User: What surface does this nanobody cover on its target, a fluoroacetyl-CoA-specific thioesterase-like domain-containing protein from Sulfurovum sp.?

Target: MKCKKYNEIFKVQLDDCISDIDSTLPDVLGTYTIVKWMEIVSAKLINQELDNQRYISVGKEVNIEHLAMVKLGEELVFISEILEQNKKEVHFSIRAMFGEKEIARASHVRSIVPLKIVERMMR

Starting nanobody: QVQLVESGGGSVQAGGSLRLSCAASGTTIDFDWHGWFRQAPGKEREGVAALEVLEDTTYYADSVKGRFTVSLDNAKNTVYLQMNSLKPEDTALYYCAARSPWRGGSSGGGSDFYWGQGTQVTVSA

Folding the sequences together gives this model.
């Protein structure tokens, strides 16, 4: 196992802003989009190690602190790190950065789920 | 470095029982599948029993159903094969195997399977 960290850059688009939910609100990045991007980078990180022929990961828990507002057009670096890993779940520490400014931080848990179980559920 | 080590083999008369154990030595690896295989001299290796940990599902070869039971002790990270009502045709070298849900980077991107060296079971008529 080599990679315990992963990062990715996201640029704030109009549909990532709270104005997409309510047009009377400003074009600032929504907490829900931050959570979405945190899940994306965490899933990409775990997929480097997980046997995806047999398993997927699904979000179980997110505890986020949204520390600063970010506006349309700004670019953020999301950094996900695996803290703990076993056959049932993976625990992450995630940060979102605008330059040196911490925009958000979170703990996140993803469950490891057999594809057989998912396929049964989707019938 | 992980090695699977079988124990509990030996000689027994037909109708007897044995319990095989399989434990990982060295660093603990998190396994999602365990299996028992056997090979008699001059024959191909065959699957005997298996356990899918996350699915909580067991499988048995038809020749051993009702006689053999596979189980896992999570606290000891040890898998067992309880063999009851043994027959001479159960005589074989028994291997345990285990699988990790995680791809091993050092194994060239493919191998997530581990094998033991085997333990001999001999059943006398």
């Amino acid at each position: 196992m080599k990679c315990k960290k992963y990062n990715e850059i996201f640029k704030v688009q109009l549909d990532d802003c709270i104005s997409d939910i309510d047009s009377t609100l400003p074009d600032v990045l929504g907490t829900y989009t931050i959570v979405k991007w945190m899940e994306i980078v965490s899933a990409k990180l775990i997929n480097q190690e997980l046997d995806n022929q047999r398993y997927i990961s699904v979000g179980k828990e997110v505890n986020i602190e949204h520390l600063a507002m970010v506006k349309l057009g700004e670019e953020l670096v999301f950094i996900s790190e695996i803290l703990e890993q076993n056959k049932k779940e993976v625990h992450f520490s995630i940060r979102a950065m605008f330059g040196e400014k911490e925009i958000a931080r979170a703990s996140h848990v993803r469950s490891i789920v057999p594809l057989k179980i998912v396929e049964r559920m989707m019938r | 470095q992980v090695q699977l080590v079988e124990s509990g083999g030996g000689s027994v008369q037909a109708g007897g029982s044995l319990r095989l154990s399989c434990a990982a030595s060295g660093t603990t690896i998190d396994f999602d599948w365990h299996g028992w295989f056997r090979q008699a001299p001059g024959k191909e290796r065959e699957g005997v029993a298996a356990l899918e940990v996350l699915e909580d599902t067991t499988y048995y070869a038809d020749s051993v159903k009702g006689r053999f039971t596979v189980s896992l002790d999570n606290a000891k990270n040890t898998v067992y094969l309880q063999m009851n009502s043994l027959k001479p045709e159960d005589t074989a070298l028994y291997y345990c195997a285990a699988r990790s849900p995680w791809r091993g980077g050092s194994s060239g991107g493919g191998s997530d399977f581990y094998w033991g060296q085997g333990t001999q079971v001999t059943v006398s008529a």

Expert: It covers a patch where the target's Ile46, Leu50, Tyr55, Val90, Ile112 and Pro114 lie among charged residues, including Glu49, Asp51, Arg54, Lys87 and Lys116. Numbering is sequential along each chain, with no antibody scheme. All structures and binding effects here are computed estimates awaiting experimental confirmation. Each candidate is compared with the template, the best design so far.

User: How does D32L+W102T look for binding?

Expert: Very poor; predicted binding deteriorates sharply. In the template, Asp32 in CDR1 hydrogen-bonds to target Tyr55, while Trp102 in CDR3 nestles among target Ile46, Glu49, Leu50, Gln85, Asn86, Val90 and Ile112. The candidate has no reliable placement. Leucine cannot make that hydrogen bond and threonine probably underfills the pocket, so either could be responsible.

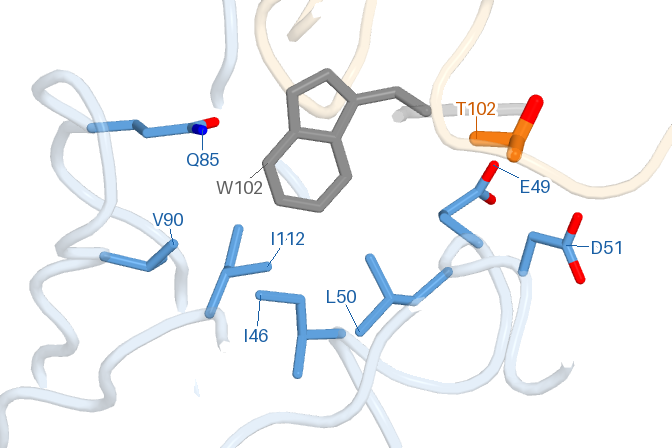
W102T, with the old side chain gray, the new one orange, and target residues including Ile46, Leu50 and Val90 blue. Only one of the repeated predictions is pictured each time, with dashes for its possible hydrogen bonds; some don't hold up in repeat predictions, and the text doesn't count them.

User: Is W102L+D112Y harmful or helpful to the complex?

Expert: Very harmful in the prediction, with no convincing bound arrangement. Leucine keeps binder position 102 hydrophobic but lacks the broad ring that lies against target Ile46 and Leu50. The binder's Asp112, also in CDR3, has no steady contact to lose, although tyrosine there could add to the damage.

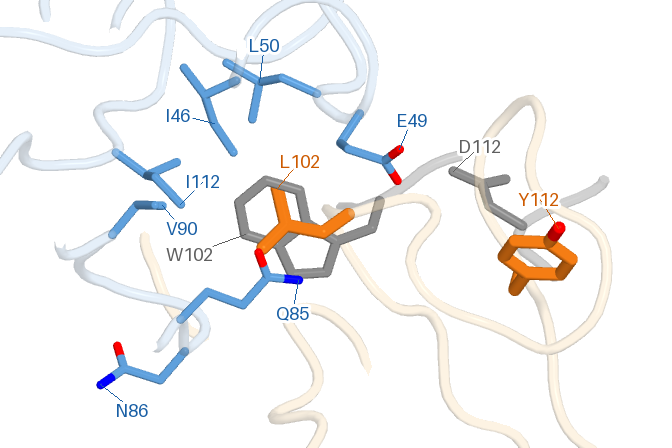
W102L+D112Y, shown with target residues including Ile46, Leu50 and Ile112.

User: Does the W102F+S106Y candidate still hold onto the target as well as before?

Expert: Yes, about as well, as modelled. Binder Phe102 keeps target Ile46, Glu49, Leu50, Val90 and Ile112 while giving up Gln85 and Asn86, suggesting that a smaller aromatic ring covers the pocket's hydrophobic part adequately. CDR3 position 106 makes no lasting contact as serine or tyrosine. The template stays.

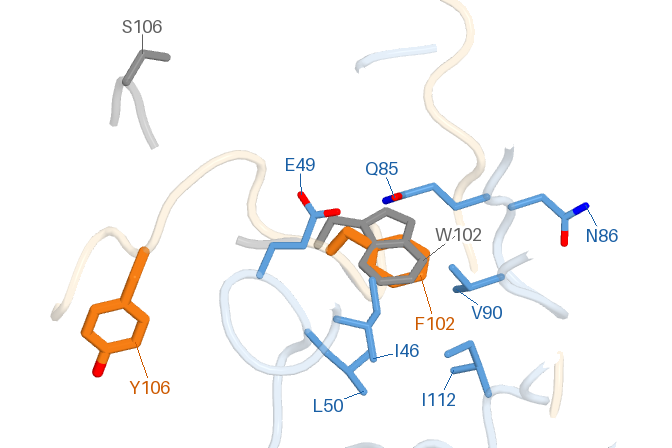
W102F+S106Y, shown with target residues including Leu50, Gln85 and Asn86.

User: Which better describes W102F alone: a stronger binder than the template, or a weaker one?

Expert: Neither; it is predicted to bind equivalently, and is not adopted here. The ring keeps the same neighbors as in the previous candidate. Elsewhere, binder Asp32 touches target Lys87, binder Asn74 hydrogen-bonds to that lysine, and binder Leu54 reaches target Lys88, without a net benefit.

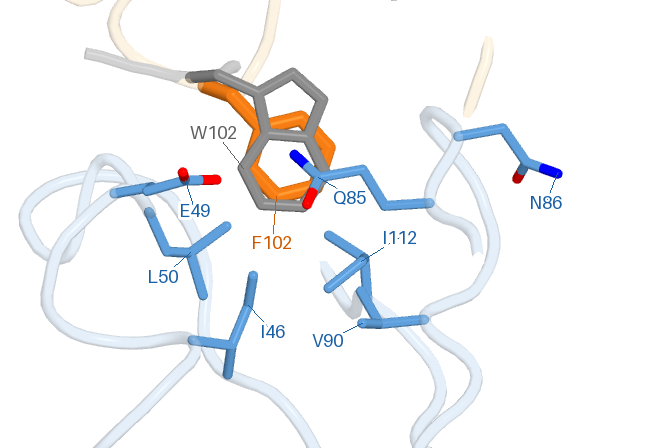
W102F among target residues including Ile46, Val90 and Ile112.

User: How does E55F look?

Expert: Very poor; computed binding falls steeply. Glu55 in CDR2 rests against target Pro114, and with phenylalanine the nanobody finds no dependable position. The ring may be too bulky for this spot, or the negative charge may matter near target Lys116.

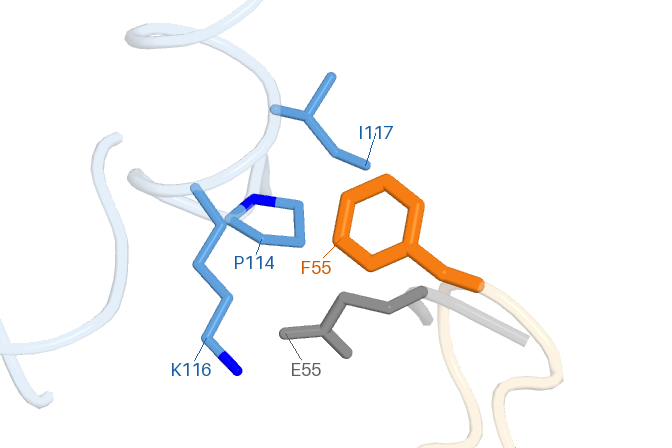
E55F laid onto the template's pose, beside target Pro114, Lys116 and Ile117.

User: Does D30S+F31Y harm or help the complex?

Expert: It is predicted to harm it badly. Asp30 in CDR1 touches target Asn86 and grips target Lys87 through a salt bridge and a hydrogen bond to its backbone, whereas binder Phe31 only grazes that lysine. No trustworthy complex emerges. Losing the charge pair is a plausible cause, but neither mutation is isolated.

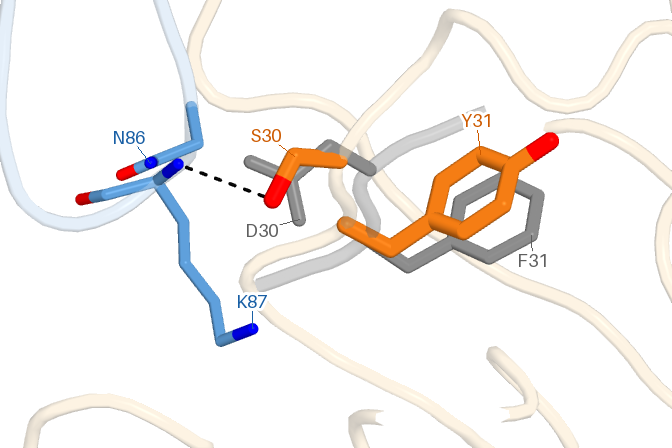
D30S+F31Y beside target Asn86 and Lys87.

User: With R103K, does the nanobody hold on as well as before?

Expert: Yes, just about as well, by prediction. Arg103 in CDR3 hydrogen-bonds to the backbone of target Asn47, Gln48 and Leu50. Of these bonds lysine keeps only the one to Asn47, but it preserves the main-chain bond with target Glu49 and lies against Leu50 and Asp51. Binder Glu55 also reaches target Ile117. Another long, positive side chain apparently serves, and the template is unchanged.

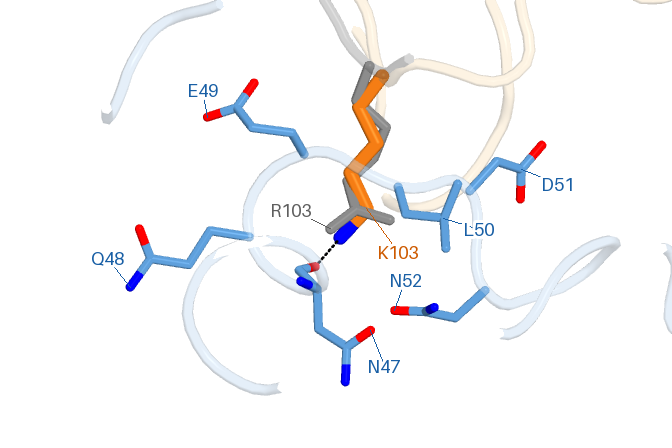
R103K along the target stretch from Asn47 to Asn52.

User: Is D112Y alone a stronger binder than the template, or a weaker one?

Expert: A weaker one, as computed. Neither aspartate nor tyrosine at binder position 112 touches the target consistently, and binder Leu54 gains contact with target Lys88. The contacts do not explain the decline.

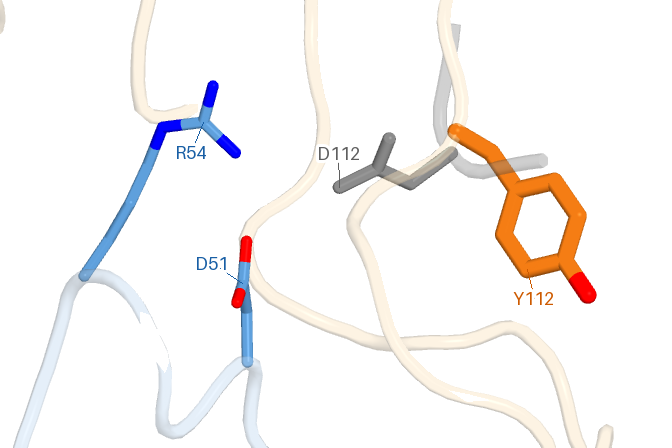
D112Y, shown with target Asp51 and Arg54.

User: What is the binding outlook for V53I+P101T?

Expert: Poor; predicted binding deteriorates. Val53 in CDR2 leans on target Lys87, while Pro101 in CDR3 sits against target Tyr55 and Lys87 and shares a backbone hydrogen bond with Asp51. The candidate's placement is uncertain. Isoleucine might crowd the lysine, or threonine might loosen a loop that proline holds in shape.

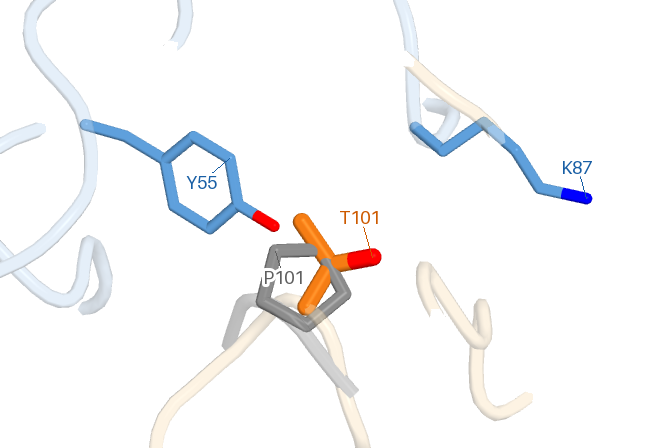
P101T beside target Tyr55 and Lys87.

User: Is E55W+W102F harmful or helpful?

Expert: Severely harmful, according to the prediction, leaving no clear binding geometry. Since W102F alone is neutral, the likely cause is tryptophan replacing binder Glu55 against target Pro114. Together with E55F, this suggests that the spot accepts large, uncharged rings poorly.

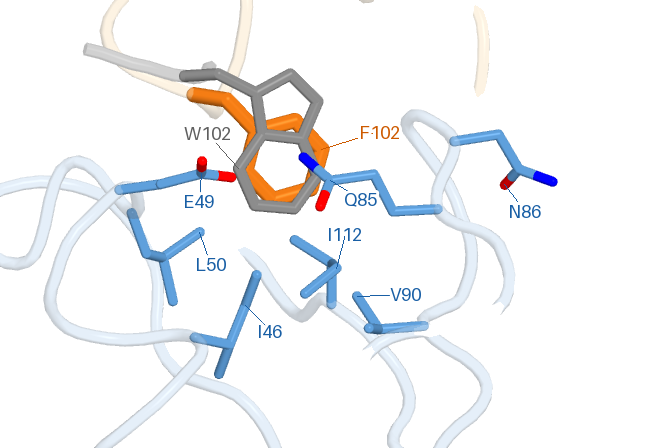
The W102F mutation of this pair, with target residues including Ile46, Leu50 and Val90.

User: Does W102H hold onto the target as well as the template does?

Expert: No, it is expected to hold on far less well. The contacts of binder Trp102 give way to no credible bound position. Histidine is aromatic but smaller and more polar than phenylalanine, so it probably suits target Ile46, Leu50 and Val90 badly. A ring alone seems insufficient.

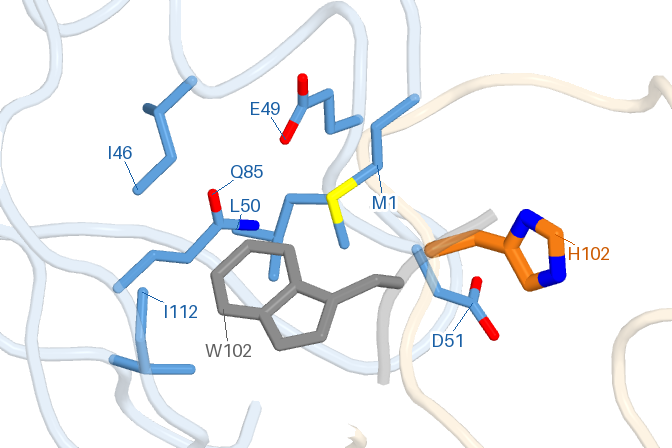
W102H laid onto the template's pose, with target residues including Ile46, Leu50 and Ile112.

User: Which describes W102F+D112N, a stronger binder or a weaker one?

Expert: A stronger binder by prediction, and it becomes the template. Binder Phe102 fills the hydrophobic pocket, and binder Asn112 now touches and hydrogen-bonds to target Asp51. Binder Arg103 gains a salt bridge to that same aspartate, and binder Tyr59 a hydrogen bond to target Lys116. In exchange, binder Asp30 loses target Asn86, and binder Leu54 loses target Tyr55 and Lys87.

Because W102F alone is neutral, the gain points to D112N, at least alongside phenylalanine. A neutral amide plausibly removes repulsion from target Asp51 and gives it a hydrogen-bond donor. Tyrosine also removes the charge yet fares worse, so size and geometry probably matter too.

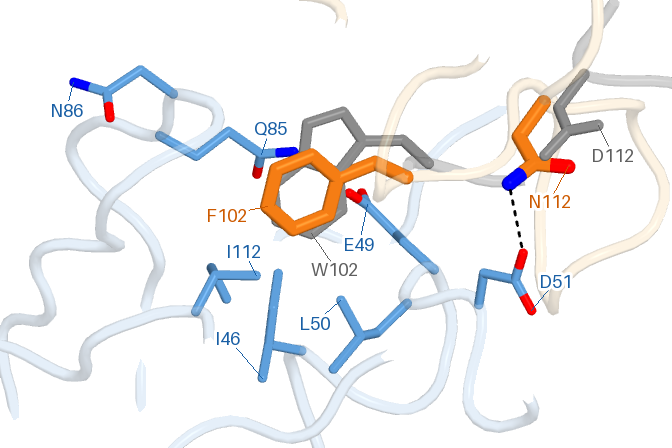
W102F+D112N, shown with target residues including Ile46, Leu50 and Asp51.

User: How does F102Y+R103T look on this template?

Expert: Unremarkable, with predicted binding about unchanged, so neither mutation is kept. Binder Tyr102 reaches target Gln85 and hydrogen-bonds to the backbone of Asn86, but leaves Val90 and Ile112. Binder Thr103 loses the salt bridge to target Asp51 and the bond to Leu50, while keeping the main-chain bond with Glu49 and adding another to its backbone. Gains and losses may cancel.

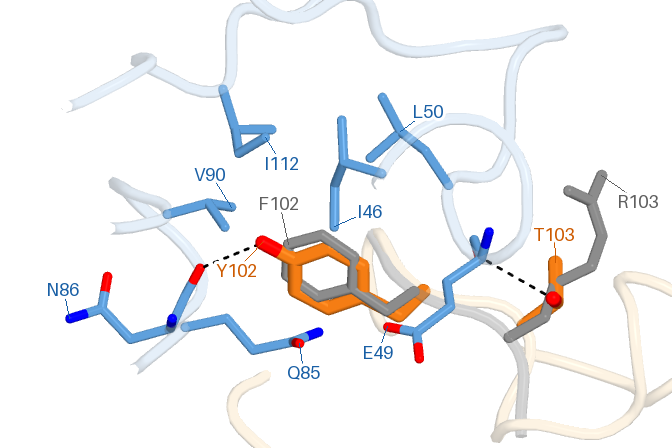
F102Y+R103T, shown with target residues including Glu49, Gln85 and Asn86.

User: Would D32Q+P101H harm or help the complex?

Expert: It does great harm in the prediction, and the nanobody has no settled placement. In the template, binder Asp32 hydrogen-bonds to target Tyr55, and binder Pro101 fits against target Tyr55, Lys87 and Ile112. Both replacements are larger and may disturb the fit around that tyrosine, though their effects cannot be separated.

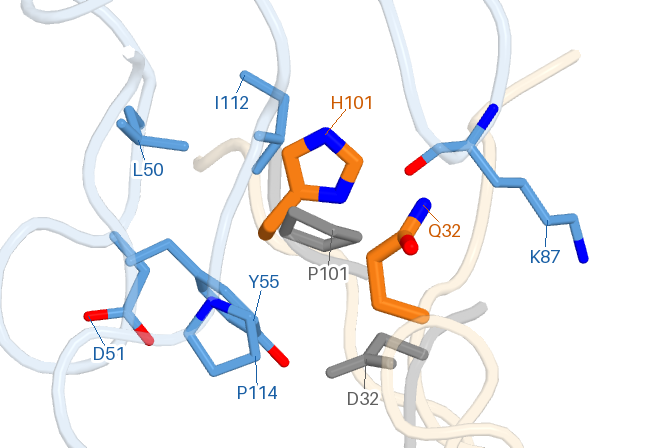
D32Q+P101H, shown with target residues including Asp51, Tyr55 and Lys87.

User: Does the W33F candidate hold on as well as before?

Expert: Yes, and even better, as modelled, so it becomes the template. Position 33 in CDR1 has no stable target contact with either ring. Elsewhere, binder Asp30 regains target Asn86 and binder Leu54 regains target Tyr55 and Lys87, while binder Tyr59 loses its bond to target Lys116. The benefit seems indirect, perhaps because the smaller ring lets nearby loops settle differently.

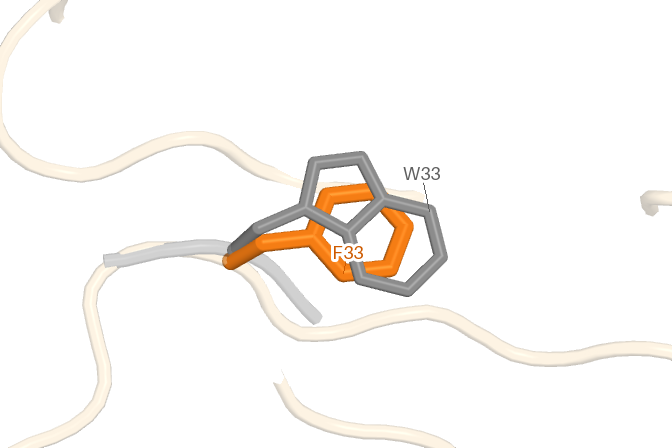
W33F, with no target residue close enough to be drawn.

User: Is G104S+S111G a stronger or weaker binder than that template?

Expert: Neither; computed binding is equivalent, and the template stands. These CDR3 positions make no persistent target contact before or after, which may explain the tolerance. Binder Arg103 loses its packing against target Asp51 at little apparent cost.

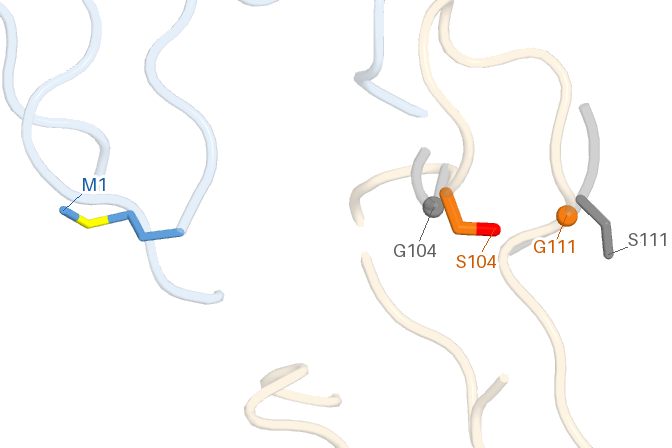
G104S+S111G, shown with target Met1.

User: How does S111G+F113L look for binding?

Expert: Unremarkable; predicted binding stays about level, and the pair is not kept. Neither CDR3 position engages the target steadily in either form. Binder Arg103 trades its packing and salt bridge with target Asp51 for a hydrogen bond to the backbone of Gln48, and binder Arg99 loses a hydrogen bond to target Tyr55. Those polar contacts appear dispensable here.

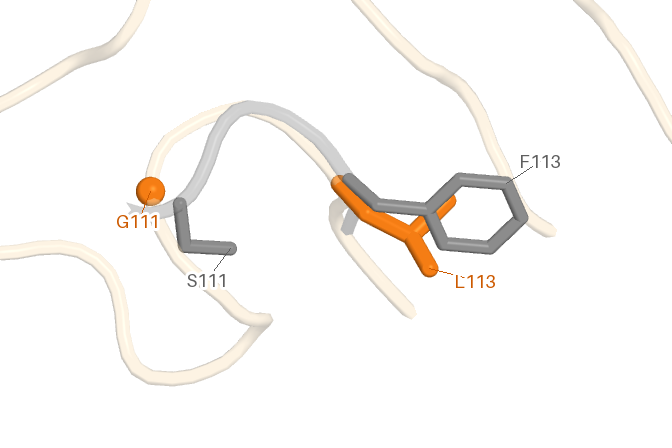
S111G+F113L, with no target residue near enough to be shown.

User: Which design is best overall, and what does this target want from a binder?

Expert: The best carries W33F+W102F+D112N. It is predicted to bind far better than the starting nanobody, with moderate confidence in the modelled interface.

Final nanobody: QVQLVESGGGSVQAGGSLRLSCAASGTTIDFDFHGWFRQAPGKEREGVAALEVLEDTTYYADSVKGRFTVSLDNAKNTVYLQMNSLKPEDTALYYCAARSPFRGGSSGGGSNFYWGQGTQVTVSA

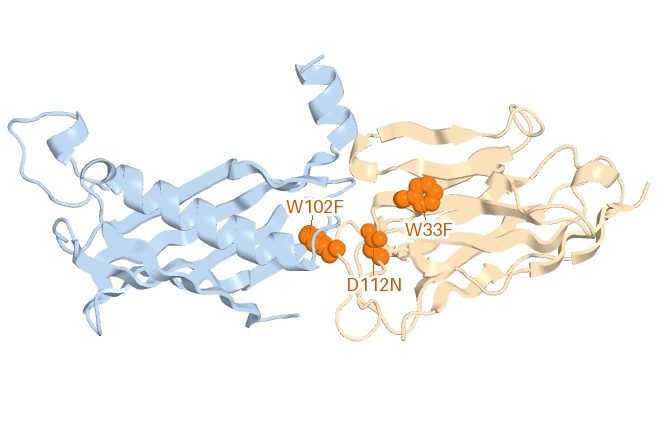
The whole final complex, with the target pale blue, the binder pale orange, and the W33F+W102F+D112N side chains as orange spheres.

The predictions favor a large, hydrophobic aromatic ring at binder position 102, against target Ile46, Leu50, Val90 and Ile112. Phenylalanine and tryptophan both serve, and tyrosine is tolerated alongside R103T. They also favor a small neutral amide at binder position 112, facing target Asp51, and phenylalanine over tryptophan at binder position 33. Binder position 103 is more forgiving, with every variant keeping its backbone bond to target Glu49.

Around that core, they favor keeping binder Glu55 by target Pro114. The same goes for binder Asp30 on target Lys87, and binder Asp32 and Pro101 on target Tyr55, although that evidence comes only from paired mutations. On the binder, they argue against histidine at 102, probably leucine or threonine there too, large aromatics at 55, and tyrosine at 112.